# A minibinder against a Streptomyces anti-anti-sigma factor

Our target was an anti-anti-sigma factor from Streptomyces, or possibly one domain of it: MPFLSQPGEPSEPRDPPGCAVLAMPDEIDFCNAAGLLPLIMAVVEQRRDTLRLLVLDLSTTRFMDSQGARLLTAVRRGLPGAARLRVVAVPGGLPSRVLELSGLRRDVPVHDDLAEALGAVSGAAGSRRPAGGGTAGSGTAA

Our starting design was an 89-residue minibinder: MSKKLRLEANGESMEVSEEDFDRIVRLIERRGYAVVFDVETGVVMVIISYERLPDGTVKVRAAILPNLSAEALNYVDENGNPSPVLIKQ

Structure prediction before any mutation:
Amino acid sequence: MPFLSQPGEPSEPRDPPGCAVLAMPDEIDFCNAAGLLPLIMAVVEQRRDTLRLLVLDLSTTRFMDSQGARLLTAVRRGLPGAARLRVVAVPGGLPSRVLELSGLRRDVPVHDDLAEALGAVSGAAGSRRPAGGGTAGSGTAA
Amino acid sequence: MSKKLRLEANGESMEVSEEDFDRIVRLIERRGYAVVFDVETGVVMVIISYERLPDGTVKVRAAILPNLSAEALNYVDENGNPSPVLIKQ
């Protein structure tokens, strides 16, 4: 199974309909970035007709260089027109900082965790602050 | 006059003072990486580790980034403090 999801994952069918979530390696650099692109794009092609959201999860990635940023750009450009790319990165971590410094955050939404990345697809009603789970939040539901 | 250390990564190099290298080391210890900007060359290194060599060179593992906008370098953290970017003159 040459997918980016790796040993220790409890289940394959975690993705909401229209979504694909790919766990990225611990390090992304000159040594592996070019090889990752066809693996990611194979997932995209397998789901081309139904894919609406691709999430690249960098939450366990500890190192990423400019080749990693270029990989993400190439993935974004390779998505079908109906699909969007989002990224998960630990706040204040090195991948998040590299994405900021390379300017990629202007073009690709970066989220703190996977739940946020998946929820933003359905978050047109704005963020919720559920002390009780309703839409009557700390501000407005709006 | 002060002694300089040569940081080398992936075909790029940068000279820093020993004082700045001490700061880089402490940033790596506290945050896991240090961001160093060389204003003369436009090179940015995001350094995660280092090895001092016998010849005085410091081999670093770093992401090498092109010169970036001043806004990116002026980022403040959640406490309102400037991002710990070491600017090499």
């Amino acid at each position: 199974m040459p997918f980016l999801s790796q040993p220790g994952e409890p289940s394959e069918p975690r993705d909401p309909p229209g979504c694909a979530v790919l766990a990225m390696p611990d390090e992304i650099d000159f040594c592996n970035a070019a090889g990752l692109l066809p693996l990611i794009m194979a997932v995209v092609e397998q789901r081309r007709d139904t894919l609406r959201l691709l999430v690249l999860d960098l939450s366990t990635t500890r190192f990423m260089d400019s080749q990693g940023a270029r990989l993400l750009t190439a993935v974004r450009r390779g998505l079908p027109g109906a699909a969007r790319l989002r990224v998960v990165a630990v706040p204040g971590g090195l991948p998040s900082r590299v994405l900021e410094l390379s300017g990629l955050r202007r073009d690709v939404p970066v989220h703190d965790d996977l739940a946020e990345a998946l929820g933003a697809v359905s978050g047109a009603a704005g963020s919720r602050r559920p002390a009780g789970g309703g839409t009557a939040g700390s501000g407005t539901a709006a | 006059m002060s002694k300089k250390l040569r940081l080398e990564a992936n075909g790029e190099s940068m000279e820093v003072s020993e004082e700045d290298f001490d700061r880089i080391v402490r940033l790596i210890e506290r945050r896991g990486y240090a961001v160093v900007f060389d204003v003369e060359t436009g090179v940015v290194m995001v350094i995660i580790s280092y090895e001092r060599l016998p010849d005085g060179t410091v081999k670093v593992r770093a992401a090498i980034l092109p010169n970036l906008s001043a806004e990116a370098l002026n980022y403040v953290d959640e406490n309102g403090n400037p991002s710990p970017v070491l600017i090499k003159q």

The site had a hydrophobic middle, made of the target's helical residues L94, V98 and L101 and its loop residue F63. Around these lay the acidic E27, D29, D65 and E100, the basic R97, and the loop glycines G92 and G93.

However plausible they sound, all the structures and binding effects here were computed, not measured. In each round, a script made one or two changes to the best design so far, which I'll call the current lead.

## Along the target's helical face

Round one made Y75F in a binder loop, where the tyrosine had rested against the target's E100. With Y75F introduced, the predicted affinity fell sharply, and the starting design stayed the current lead. The variant could not be placed on the target with confidence. Only a hydroxyl had gone, so that group probably mattered, although no hydrogen bond to the target was seen that would explain why.

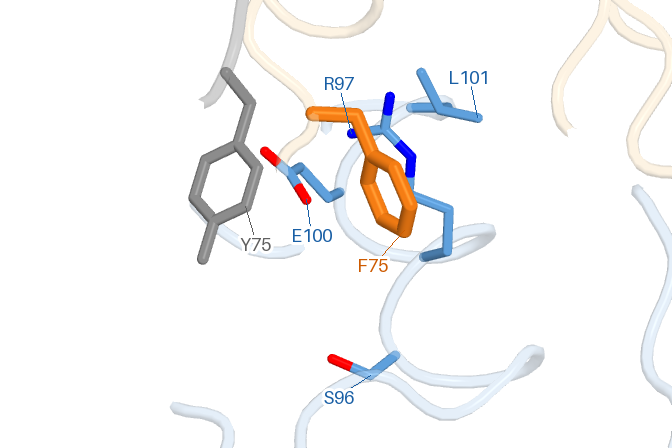
Y75F overlaid on the earlier pose near target R97, E100 and L101, with the old side chain gray, the new one orange and target residues blue. These views use one predicted model apiece and draw its polar contacts as dashes; only those that persist from model to model count as bonds in the text.

Round two combined L65I and A72V. The binder's L65, on a strand, lay against target S66, V98 and L101, while its loop residue A72 grazed E100 and L101. When both went in, modelled affinity dropped, and neither was kept. No reliable complex emerged. Both new side chains branch close to the backbone, which may have fitted poorly here, but either could have been responsible.

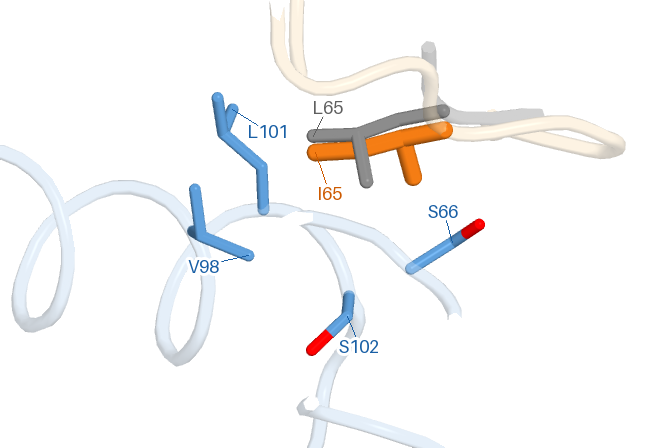
L65I beside target S66, V98, L101 and S102.

Round three brought Y33W and V44S. From a binder loop, Y33 hydrogen-bonded to the backbone of target G92 and leaned on G93, L94 and R97; V44, on a strand, just reached L101. That left predicted affinity far below the current lead's, and the pair was dropped. The binding mode was uncertain. Tryptophan is bulkier and lacks tyrosine's hydroxyl, so it may have disrupted the bond to G92, though the serine could also have hurt.

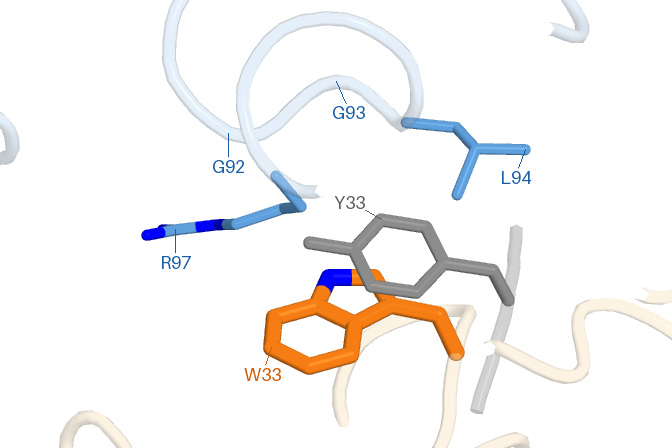
Y33W with target G92, G93, L94 and R97.

Round four paired R30K, at a binder helix position with no lasting target contact, with Y75F, next to target E100. Once these were in the sequence, expected affinity was much lower, and the current lead stood. There was no dependable structure to inspect, but Y75F alone had been enough for such a loss, so we learned little about R30K.

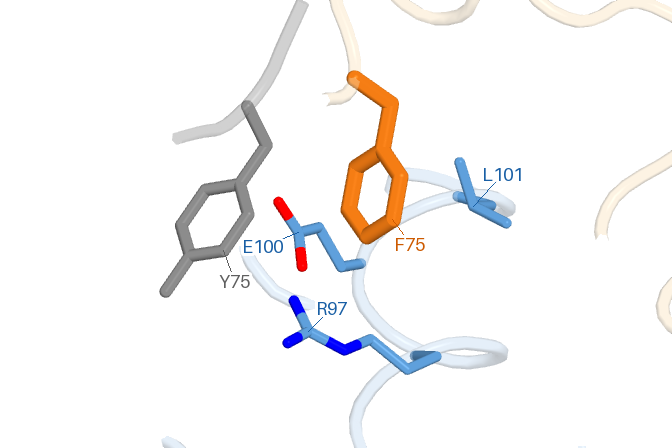
Y75F near target R97, E100 and L101.

## Around target F63, L94 and R97

Round five tried I48L, in a binder loop where isoleucine nestled against target F63 and L94. The computed verdict was a large loss, so isoleucine stayed. The variant had no convincing placement. Since these two side chains are equal in size and similarly hydrophobic, I'd infer that shape mattered at this position.

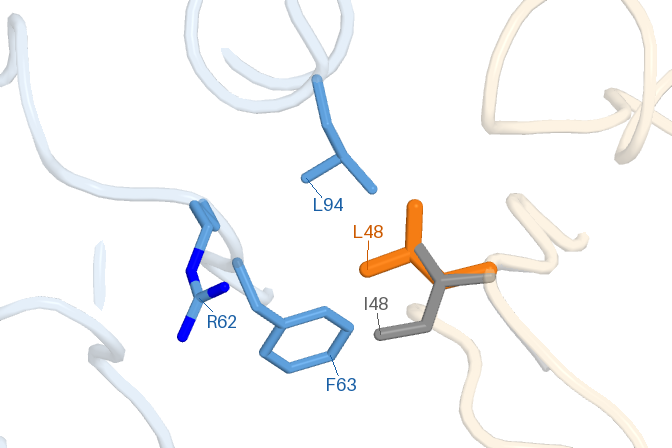
I48L superimposed on the earlier pose, with target R62, F63 and L94.

Round six made two loop changes, L73S and S83A. The binder's L73 had no steady partner on the target, whereas S83 hydrogen-bonded to target R97. What the pair did, basically, was greatly reduce predicted binding, and it was set aside. The new contacts were unresolved. Alanine cannot make a side-chain hydrogen bond, and losing the leucine might have loosened the binder's own loop; either was a possible cause.

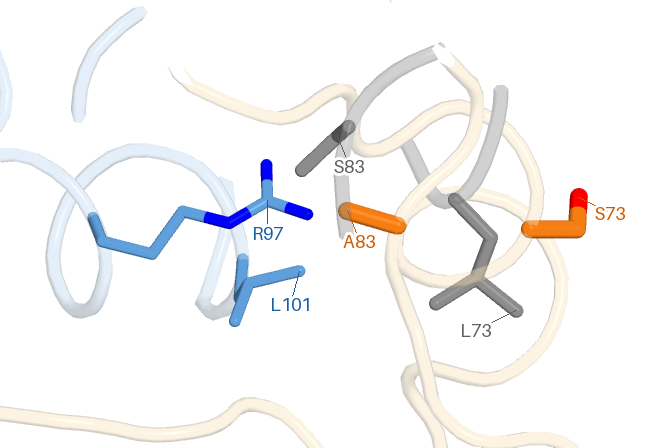
S83A and L73S laid onto the earlier pose beside target R97 and L101.

Round seven put V35W and V44Y on two binder strands. V35 had sat against target L101, which V44 only brushed. With these introduced, modelled affinity fell steeply, and both valines stayed. No trustworthy pose was found. Two large aromatic rings may simply have needed more room than there was beside L101.

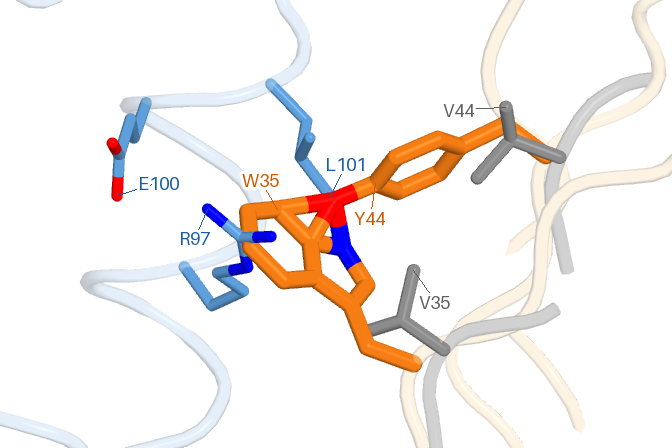
V35W and V44Y overlaid on the earlier pose near target R97, E100 and L101.

Round eight tried A62L and A72M. Both binder loop alanines made only glancing contact, A62 with target F63 and A72 with E100 and L101. When the pair went in, predicted affinity dropped a long way, and the current lead was unchanged. Without a reliable complex, I can only suggest that one or both longer side chains held the surfaces apart.

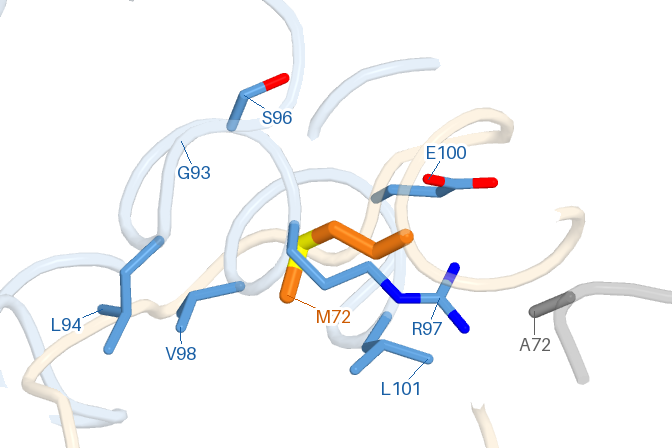
A72M on the earlier pose, with target residues including R97, E100 and L101.

Round nine made V46A, on a binder strand where valine pressed against target L94. Expected affinity was diminished relative to the current lead, so valine was retained. The variant's position on the target was unclear, but trimming two methyl groups probably removed useful hydrophobic packing.

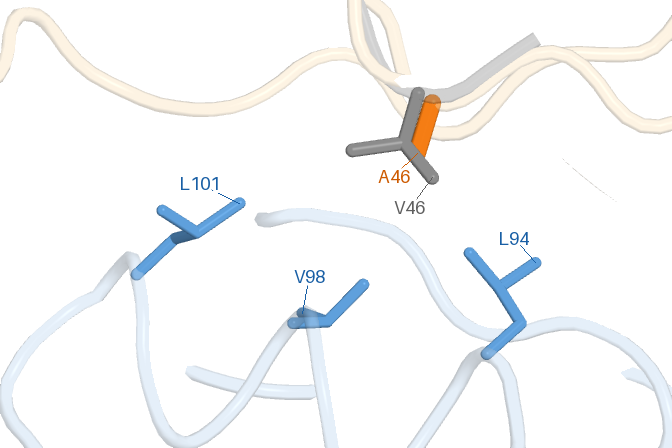
V46A facing target L94, V98 and L101.

Round ten combined V46W, at that same contact with target L94, and A62Y, where alanine had skimmed target F63. Once both were in, computed affinity was far lower, and they were discarded. No well-defined complex resulted. Crowding seemed likely, and together with round nine this suggested a medium-sized residue at position 46, though A62Y might have caused the loss by itself.

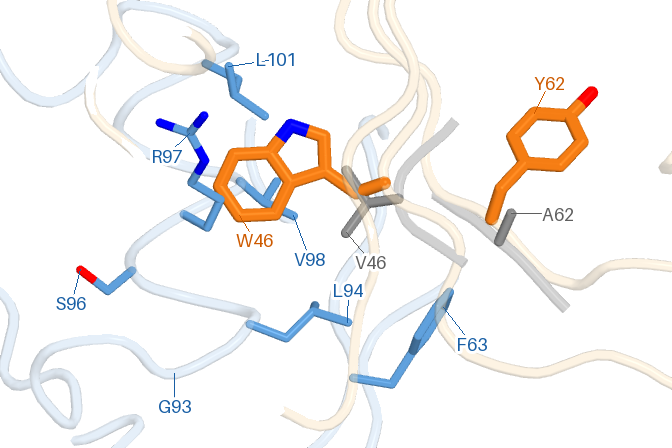
V46W and A62Y superimposed on the earlier pose, with target residues including F63, L94 and V98.

## Target L101 and the acidic rim

Round eleven joined T41G, in a binder loop without steady target contact, to Y75F, where tyrosine met target E100. The predicted verdict was a heavy loss, leaving the starting design as the current lead. Again, the variant could not be confidently positioned. All three variants carrying Y75F had fared similarly, which pointed to the missing hydroxyl and said little about the glycine.

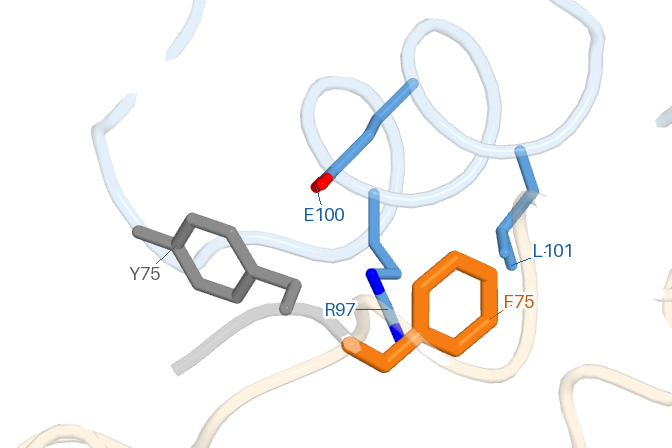
Y75F laid onto the earlier pose beside target R97, E100 and L101.

Round twelve made L65F, at the binder strand position that touched target S66, V98 and L101. What L65F did was boost predicted binding, and this variant became the current lead. The phenylalanine kept V98 and L101, gave up S66 and reached S102. Its broad, flat ring probably covered this hydrophobic stretch of helix better than leucine did, something the isoleucine of round two could not offer.

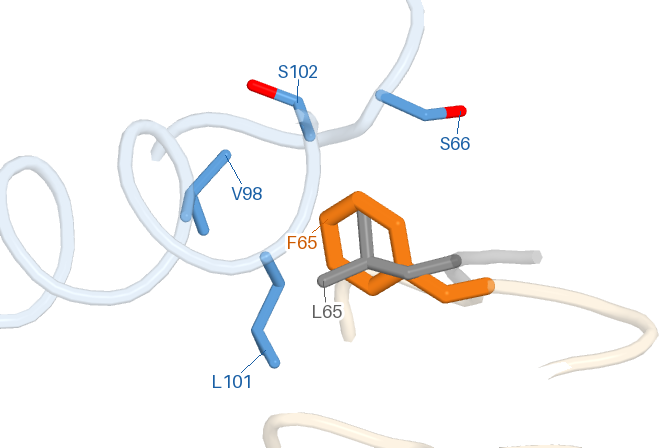
L65F among target S66, V98, L101 and S102.

Round thirteen added R61I and A63L. The binder's loop residue R61 formed salt bridges with target E27 and D29 and lay against F63, while A63, on a strand, met D65. With the pair introduced, modelled affinity fell sharply, and neither was carried forward. No credible pose remained. Isoleucine cannot pair with acidic side chains, and leucine put hydrophobic bulk beside an aspartate, so both were plausible culprits.

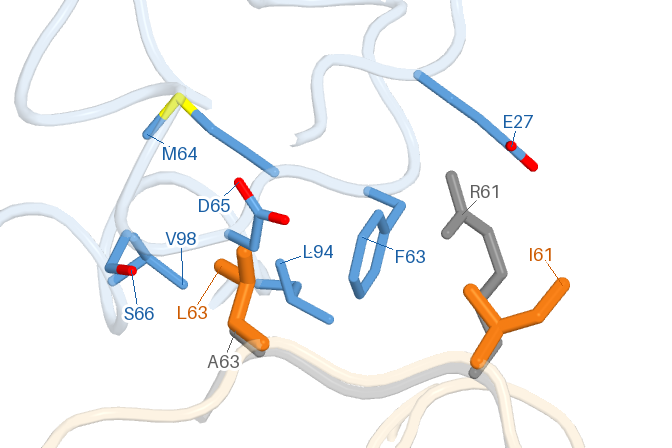
A63L and R61I overlaid on the earlier pose, with target residues including E27, F63 and D65.

## The binder's loops near target F63 and R97

Round fourteen tried I48P and E78N, both in binder loops. I48 contacted target F63 and L94, and E78 lightly touched P91. When these went in, predicted affinity rose, and both joined F65 in the current lead. P48 kept the same partners, N78 had no persistent target contact, and the binder's N81 gained a hydrogen bond to target E100. Proline's compact ring may have stiffened the loop in a suitable shape, as leucine would not, but its effect could not be separated from that of E78N.

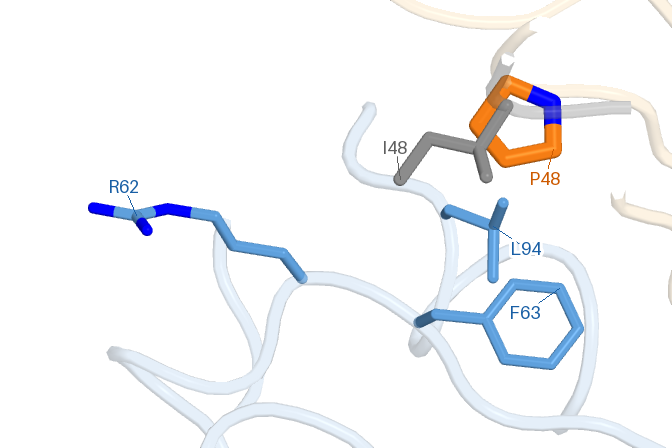
I48P next to target R62, F63 and L94.

Round fifteen made L73I and K88E, also in binder loops. By now L73 grazed target R97 and L101, while K88 had no regular contact. Expected affinity improved over the current lead, and both changes were kept. E88 formed a salt bridge with R97, and I73 brushed only R97. Elsewhere, the binder's Y33 gained packing against G92, and the bond from N81 to E100 disappeared. Offering an acid to the target's arginine was the likeliest explanation, though K88E was never tested alone.

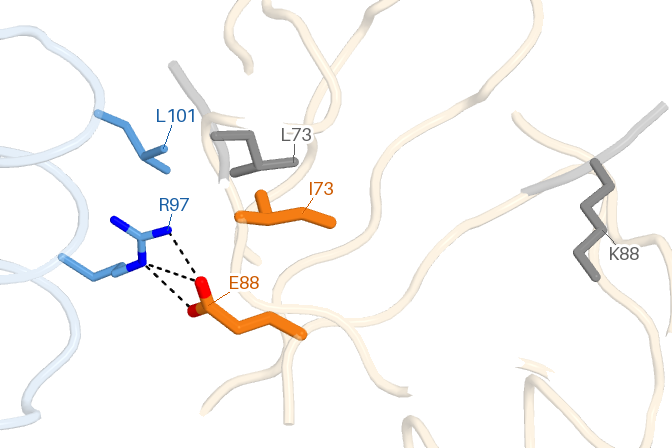
L73I and K88E with target R97 and L101.

Round sixteen combined P48I and A62I. The binder's P48 sat against target F63 and L94, and A62 scarcely reached F63. Once these were in the sequence, computed affinity was much lower, and the current lead stood. The arrangement of the complex was uncertain. Losing proline may have cost something, but earlier leads had tolerated I48, whereas every variant that enlarged A62 had fared badly, always alongside another change.

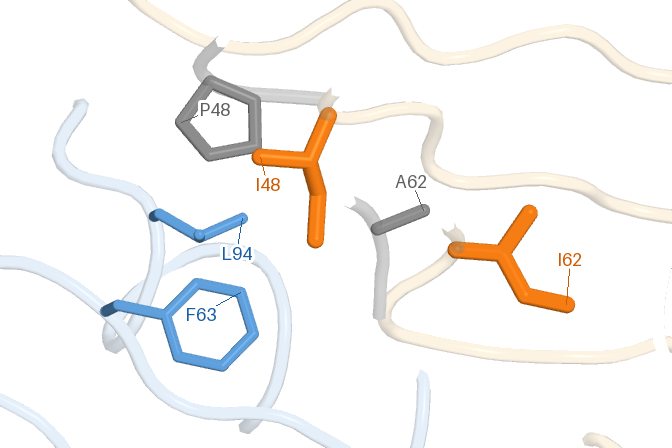
P48I and A62I beside target F63 and L94.

## The interface as a whole

The best design came from round fifteen. It carried I48P, L65F, L73I, E78N and K88E, had a confidently modelled interface, and was predicted to bind far better than the start.

Its sequence was: MSKKLRLEANGESMEVSEEDFDRIVRLIERRGYAVVFDVETGVVMVIPSYERLPDGTVKVRAAIFPNLSAEAINYVDNNGNPSPVLIEQ

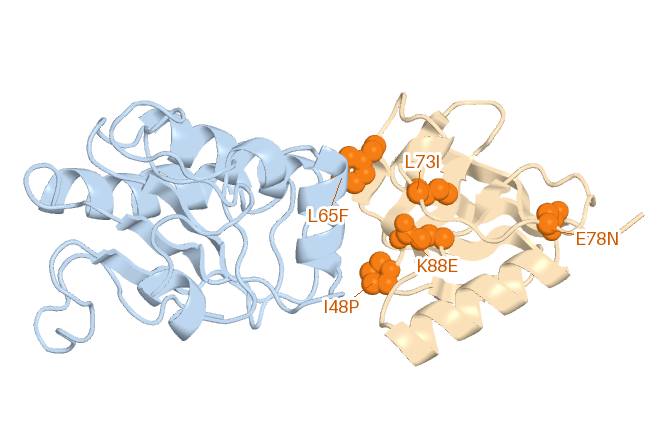
The final complex, with the target pale blue, the binder pale orange and side chains that differ from the start as orange spheres.

So what did this target want from a binder? The predictions favored closely fitted hydrophobic side chains in the middle: an aromatic F65 over target V98, L101 and S102, a medium-sized V46 on L94, a compact P48 against F63 and L94, and L68, which was never varied, on L101.

Around that middle, they favored matching polar partners. The binder's Y33 hydrogen-bonded to the backbone of target G92, its positive R61 paired with E27 and D29, and its negative E88 paired with R97, which also hydrogen-bonded to the backbone of binder A72. Tyrosine was preferred at binder position 75, although it was not among the final design's main contacts.

The clearest things to avoid, each predicted to weaken binding on its own, were phenylalanine at binder position 75, leucine at 48 and alanine at 46. More tentatively, since these changes came in pairs, the predictions favored keeping Y33, R61 and S83, leaving the alanines at 62, 63 and 72 small, and keeping large rings out of positions 35, 44 and 46.